Side-chain swaps in a nanobody against a bacterial helix-turn-helix protein

A phenylalanine on a helix, its greasy ring among charged and polar neighbours, was the most distinctive residue of the site considered here. The target was a bacterial helix-turn-helix domain protein, and the binder was a nanobody with three binding loops, CDR1, CDR2 and CDR3. All structures and binding changes were computed, and none was measured in the lab.

Target sequence: MTAADDHLNALFKALGDSTRRRIIDELSRRSRQSLFEIHTRVLQEYGVDLTRQAFSRHLSALEAAGVLVVEWQGTTKLHSLNTKPLVELRSGWLSKFGENE

Starting binder: DVQLVESGGGLVQPGGSLRLSCAASGFTISTYVMGWFRQAPGKEREFIGAILGRGGSLYYEVSEKGRFTISRDNSKNTLYLQMNSLRPEDTAVYYCAAIRIPPSGKFNYYWGQGTLVTVSS

Predicted complex (target, then binder):
Amino acid sequence: MTAADDHLNALFKALGDSTRRRIIDELSRRSRQSLFEIHTRVLQEYGVDLTRQAFSRHLSALEAAGVLVVEWQGTTKLHSLNTKPLVELRSGWLSKFGENE
Amino acid sequence: DVQLVESGGGLVQPGGSLRLSCAASGFTISTYVMGWFRQAPGKEREFIGAILGRGGSLYYEVSEKGRFTISRDNSKNTLYLQMNSLRPEDTAVYYCAAIRIPPSGKFNYYWGQGTLVTVSS
Repeated sequence: MTAADDHLNALFKALGDSTRRRIIDELSRRSRQSLFEIHTRVLQEYGVDLTRQAFSRHLSALEAAGVLVVEWQGTTKLHSLNTKPLVELRSGWLSKFGENE
Repeated sequence: DVQLVESGGGLVQPGGSLRLSCAASGFTISTYVMGWFRQAPGKEREFIGAILGRGGSLYYEVSEKGRFTISRDNSKNTLYLQMNSLRPEDTAVYYCAAIRIPPSGKFNYYWGQGTLVTVSS
């Protein structure tokens, strides 16, 4: 198993959860969000009423898959979407199954 | 009509404790994100923490190692902030807020009028 295969597997695992896809959708609309901000917005828009711990683990899984850019403002961790692995998936392995997209 | 009324502020000695209350009317607090904020003179308003939705998930943005505890009593439609081990730097006007987020993503805040906490010997 190569490092590229490991990254691809992690990305698919991360995307295979509806809550994590909703988090991705939210971050595509607004960058630089704290855990509180993301959780609040996802709760109110999609009705995702998880514990803080459960929600935090979804963010950690996305970060581990390389889908987040993290920065610190004081003691607050801010999350933004990193689209690079998604673009690479679209233009890489997936491109052979469709036309020029 | 949405109203939030904070109470329980006052003068307290360093090391003391206070419990702030926020009585809500015009809406059911368990269906909102409810938060506590504070503002010291000449400072920006600071987020303390919040309690989310029916599940009641708790968030604390002030890094005070558990000195502050947020709770609510849904039967009284009231939010609480328990403050322990108070220090002079905790002196501020404390505000509760009901927080609503439309799909466009901006937070809408419904503020109370605040209650003054003074920590001084």

Each candidate was made from the incumbent, the best design so far. Residues were numbered sequentially along each chain, without an antibody numbering scheme.

The first candidate swapped binder tyrosine 59 to lysine in CDR2, and the target was predicted to be held more weakly. Neither the starting design nor this variant had a reliable placement on the target, so no contact could explain the result.

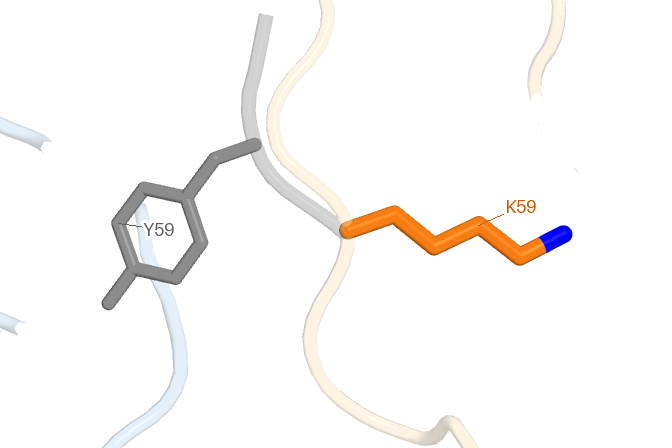
Tyrosine 59 to lysine, with the old binder overlaid on the new pose and no target residue near enough to draw; close-ups show old side chains in gray, new ones in orange and target residues in blue. The close-ups each come from a single predicted structure, whose polar contacts are dashed; the description keeps to bonds found in a majority of the models.

After phenylalanine 107 to tryptophan in CDR3, predicted binding was weaker. The swap enlarged an aromatic side chain, but its partners on the target remained uncertain.

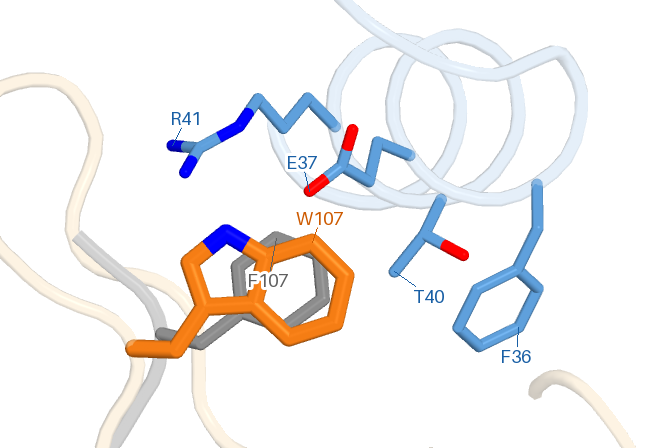
Phenylalanine 107 to tryptophan, with target Phe36, Glu37, Thr40 and Arg41.

Following arginine 54 to glycine in CDR2, computed affinity decreased relative to the incumbent. Glycine removed a positive charge and allowed more backbone freedom, though without a dependable pose neither change could be blamed.

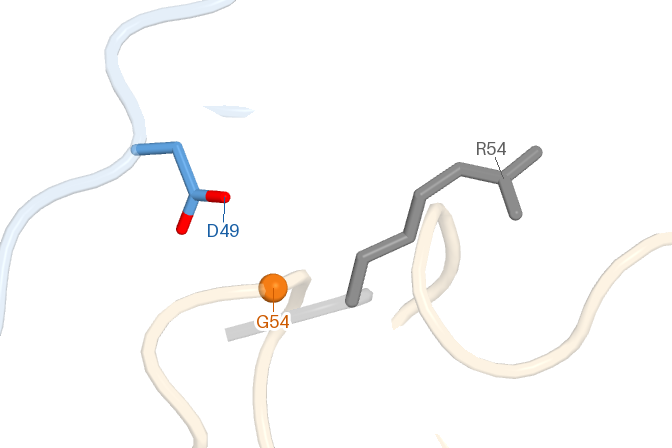
Arginine 54 to glycine, with target Asp49.

Also in CDR2, leucine 52 to phenylalanine lowered predicted binding. A branched hydrophobic side chain became a larger, flat one, and the binder's placement stayed unresolved.

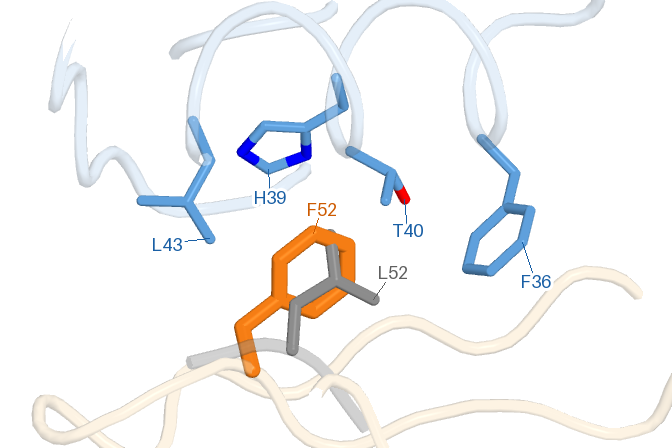
Leucine 52 to phenylalanine, with target Phe36, His39, Thr40 and Leu43.

With valine 33 to asparagine in CDR1 and isoleucine 101 to leucine in CDR3 made together, modelled binding went down. One swap added polarity and the other moved a branch point, but their effects could not be separated.

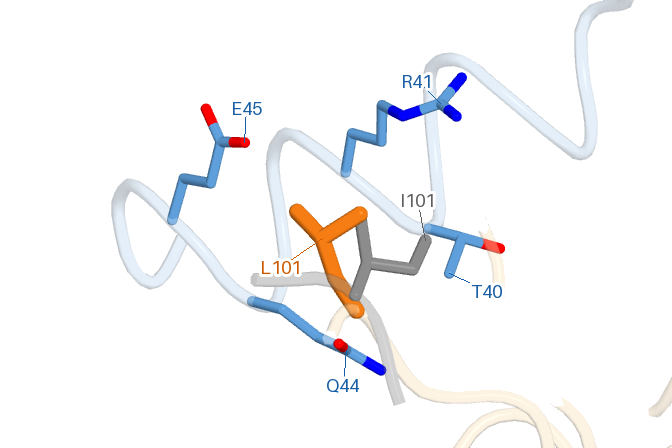
Isoleucine 101 to leucine, with target Thr40, Arg41, Gln44 and Glu45.

When tyrosine 32 to glutamine in CDR1 went in with isoleucine 101 to leucine, predicted affinity roughly held. A tie between two uncertainly placed binders said little about either position, and the incumbent stayed.

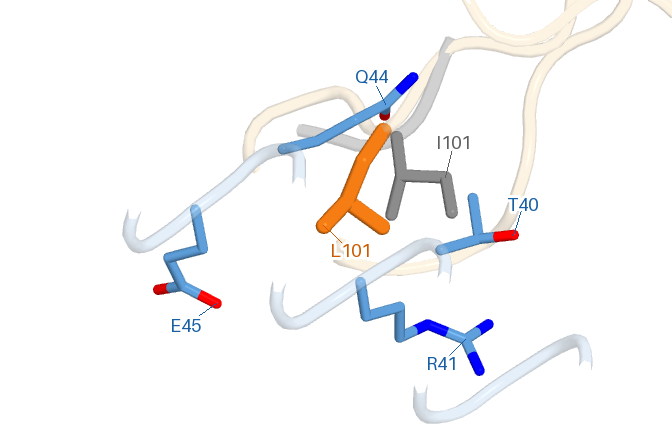
Isoleucine 101 to leucine in this pairing, with target Thr40, Arg41, Gln44 and Glu45.

Were valine 33 to asparagine and phenylalanine 107 to tryptophan adopted together, the target was expected to be held more weakly. There were again no trustworthy contacts to interpret, and the starting design remained the incumbent.

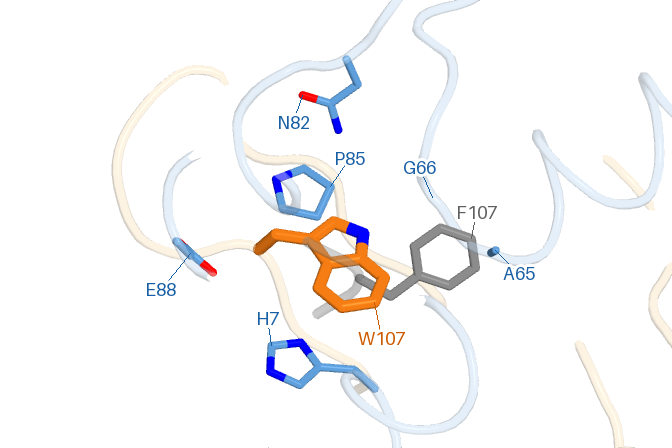
Phenylalanine 107 to tryptophan, with the old binder overlaid on the new pose, near target His7, Ala65, Gly66, Asn82, Pro85 and Glu88.

After arginine 100 to tryptophan and proline 102 to leucine, both in CDR3, predicted binding was stronger. The binder now had a credible pose, yet its Trp100 only grazed target Gln44, and its Leu102 had no consistent partner. Direct contacts therefore explained little. Removing a charge or freeing the backbone from proline's ring may have reshaped the loop, but neither swap could take the credit alone. Both were carried forward.

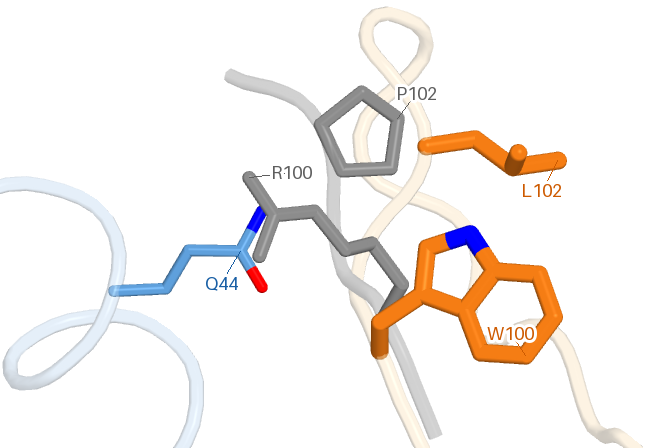
Arginine 100 to tryptophan and proline 102 to leucine, with target Gln44.

Following tyrosine 59 to tryptophan, computed affinity decreased against the new incumbent. The tyrosine had nestled against target Leu35, Phe36, His39 and Arg52 and hydrogen-bonded to His39. With tryptophan the pose became uncertain again, suggesting that the larger ring fitted this patch poorly.

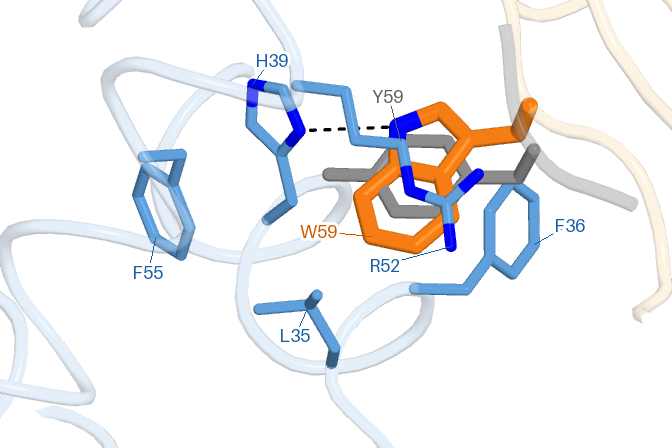
Tyrosine 59 to tryptophan, with target Leu35, Phe36, His39, Arg52 and Phe55.

In CDR2, glycine 55 to alanine raised predicted binding greatly. Glycine had offered only a backbone hydrogen bond to target Asp49. Alanine kept that bond and also packed against Asp49 and Leu50, in a target loop. Its methyl group probably filled a small gap, and may also have steadied CDR2, since alanine permits fewer backbone shapes than glycine. This candidate became the incumbent.

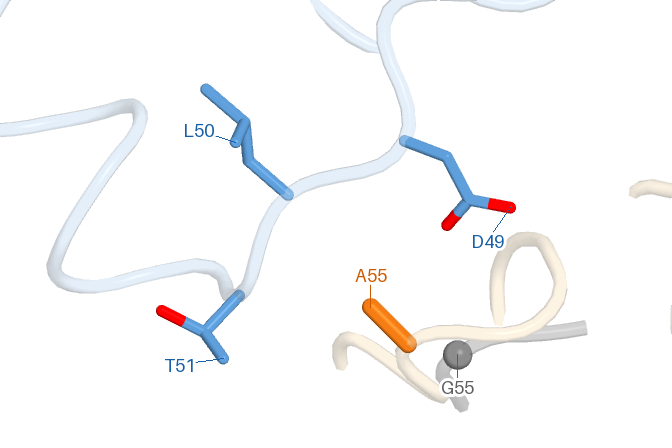
Glycine 55 to alanine, with target Asp49, Leu50 and Thr51.

With glycine 53 to lysine and tyrosine 59 to threonine made in CDR2, modelled binding went down sharply. Binder Gly53 had brushed target Leu43 and Asp49, whereas lysine found no lasting contact. Threonine kept only a faint touch on target Arg52 in place of the tyrosine's packing and hydrogen bond. Binder Arg54 and Ala55 also lost their backbone bonds to Asp49, and Ala55 its packing there. Either swap could have unseated the loop.

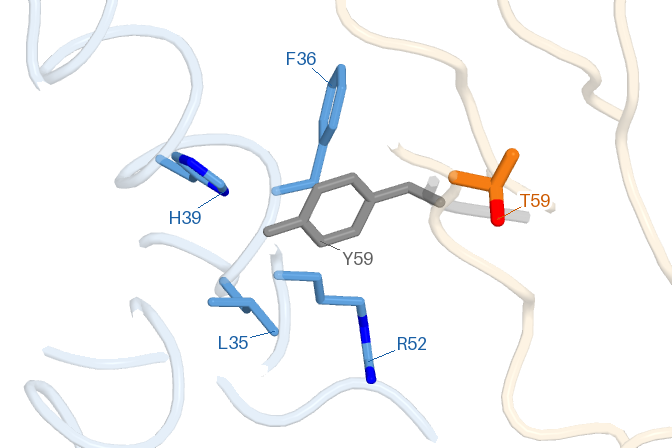
Tyrosine 59 to threonine, with target Leu35, Phe36, His39 and Arg52.

When alanine 50 to tryptophan was put into CDR2, predicted affinity fell. Both side chains lay against target Phe36, but the surrounding contacts shifted. Binder Val33 gained packing on target Thr40, and binder Ile99 on Phe36, while binder Phe47, Tyr59 and Ile101 lost theirs on target Phe36, His39 and Thr40, respectively. The bulky ring seemed to have displaced its neighbours where a methyl group already reached the target.

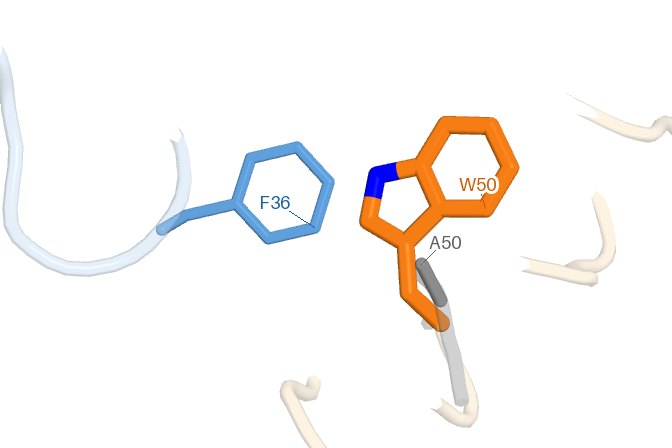
Alanine 50 to tryptophan, with target Phe36.

Were isoleucine 101 to valine adopted, the target was expected to be held about equally tightly. The shorter side chain lost contact with target Thr40 but still packed against Arg41 and Gln44, and the backbone bond to Gln44 survived. The extra carbon appeared dispensable, though the swap was not kept.

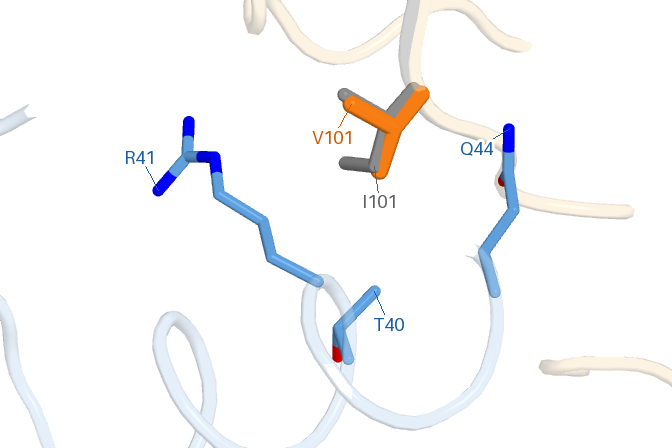
Isoleucine 101 to valine, with target Thr40, Arg41 and Gln44.

After serine 104 to threonine in CDR3, predicted binding was about the same. Both residues made a backbone hydrogen bond to target Arg30, which plausibly left an added methyl group with little to do. Serine stayed.

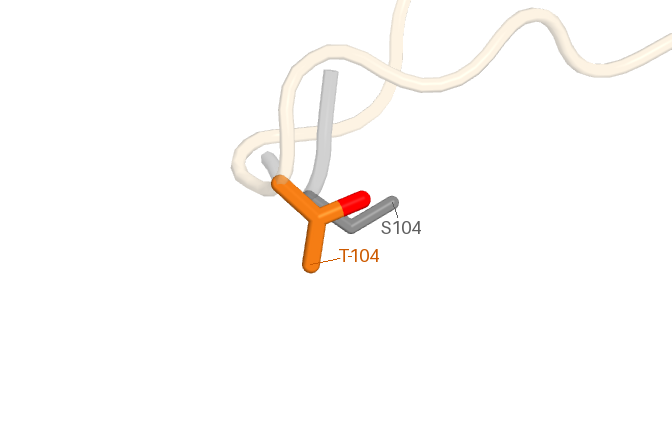
Serine 104 to threonine, with no target residue near enough to draw.

Following tyrosine 59 to methionine, computed affinity decreased steeply from that of the incumbent. Methionine still touched target Leu35, Phe36, His39 and Arg52, but the hydrogen bond to His39 vanished, as did one from binder Ser57 to the backbone of target Leu50. Hydrophobic contact alone was apparently not enough. Taken with lysine, tryptophan and threonine, this suggested that the patch suited tyrosine's particular pairing of a rigid ring and a hydroxyl.

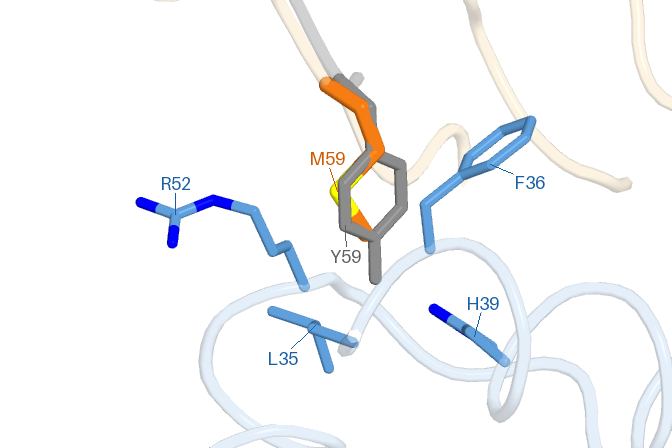
Tyrosine 59 to methionine, with target Leu35, Phe36, His39 and Arg52.

In CDR3, phenylalanine 107 to lysine raised predicted binding. The ring had rested on target Phe36, Glu37, Thr40 and Arg41, whereas lysine packed against Glu37 alone and formed a salt bridge with it. Binder Val33 gained packing on Thr40, and binder Ile101 gained packing on Glu37 and a backbone bond to Arg41. In exchange, binder Phe47 left Phe36, and binder Ser104 and Gly105 lost their backbone bonds to target Arg30 and Arg41, respectively. A complementary charge probably suited this polar stretch of helix better than aromatic bulk, consistent with tryptophan's earlier showing. The lysine joined the incumbent.

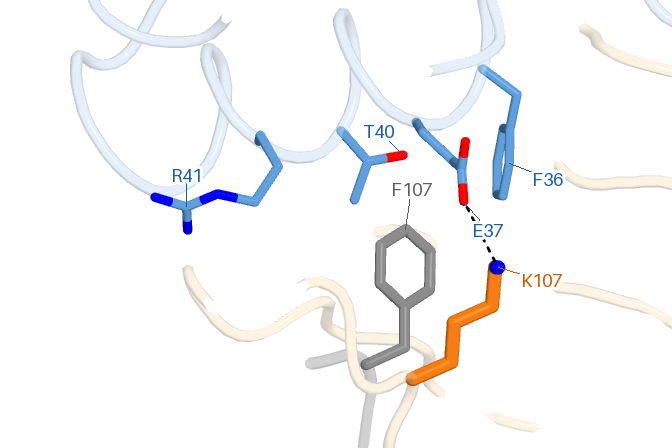
Phenylalanine 107 to lysine, with target Phe36, Glu37, Thr40 and Arg41.

With alanine 55 to glycine made in this binder, modelled binding went down a long way. Alanine had been touching target Asp49, Leu50 and Thr51, with its backbone bonded to Asp49, and without it no reliable pose remained. The methyl group thus seemed to matter even with binder Lys107 present, and alanine was retained.

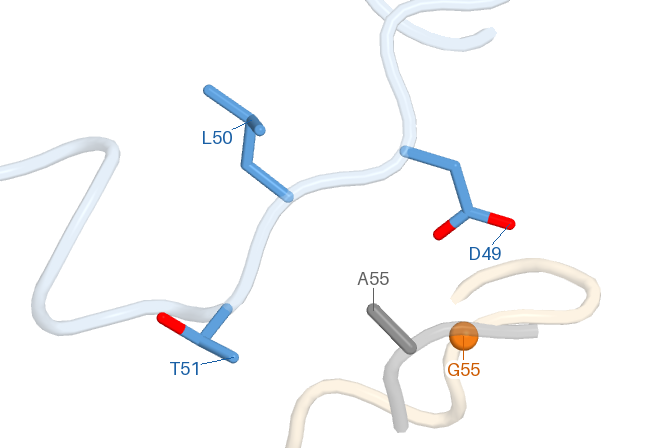
Alanine 55 to glycine, with target Asp49, Leu50 and Thr51.

When isoleucine 101 to leucine went in by itself, predicted affinity fell. Leucine preserved the packing on target Glu37, Thr40 and Arg41 and the backbone bond to Gln44, but lost the backbone bond to Arg41. Binder Pro103 also slipped off Arg41. Renewed packing of binder Phe47 on target Phe36 and a backbone bond from binder Ile99 to Gln44 evidently did not compensate. Since valine had been tolerated earlier, branching next to the backbone, which leucine lacks, may have helped shape the loop.

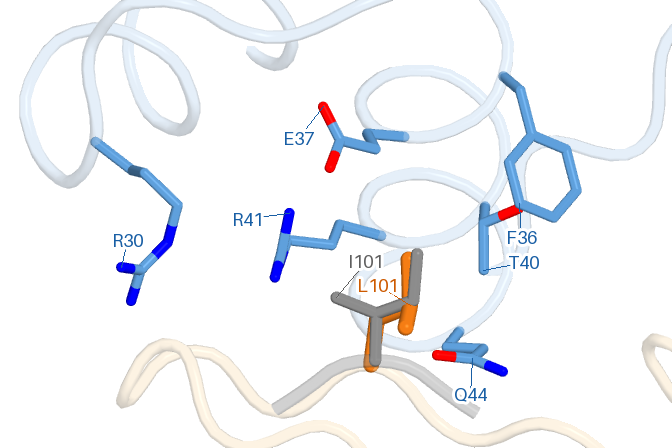
Isoleucine 101 to leucine, with target Arg30, Phe36, Glu37, Thr40, Arg41 and Gln44.

The best design overall carried glycine 55 to alanine, arginine 100 to tryptophan, proline 102 to leucine and phenylalanine 107 to lysine. It was predicted to bind far better than the start, with a confidently modelled interface.

Final binder: DVQLVESGGGLVQPGGSLRLSCAASGFTISTYVMGWFRQAPGKEREFIGAILGRAGSLYYEVSEKGRFTISRDNSKNTLYLQMNSLRPEDTAVYYCAAIWILPSGKKNYYWGQGTLVTVSS

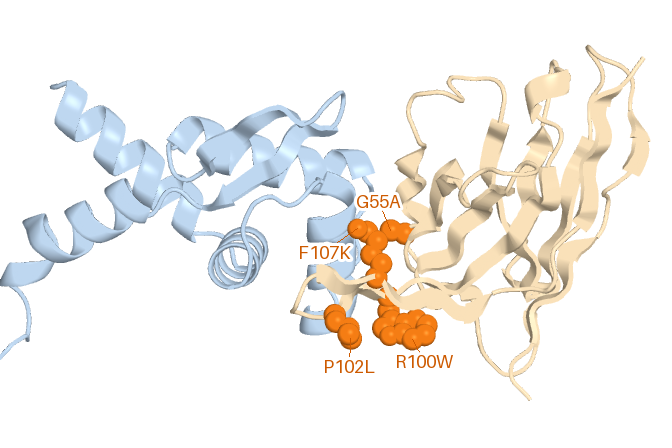
The whole final complex, with the target in pale blue, the binder in pale orange and side chains that differ from the start as orange spheres.

The predictions favored a binder that surrounded target Phe36 with Val33, Ala50, Leu52 and Tyr59, the tyrosine also hydrogen-bonding to target His39. Along the target stretch from Asp49 to Arg52, they favored alanine at binder position 55, supported by the backbone of binder Arg54 and by Ser57. In CDR3 they preferred isoleucine or valine at 101, alongside Pro103 against target Arg41, and a positive lysine at 107 facing target Glu37. Binder Trp100 and Leu102 were favored as a pair, perhaps for the shape they gave the loop.

The binder changes to avoid, by the same predictions, were glycine at 55, tryptophan at 50, leucine at 101 and every tested replacement for Tyr59. On thinner evidence, from uncertain poses, so were glycine at 54, phenylalanine at 52 and tryptophan at 107. At the contacting positions, close fit and matched polar partners were predicted to serve better than added bulk.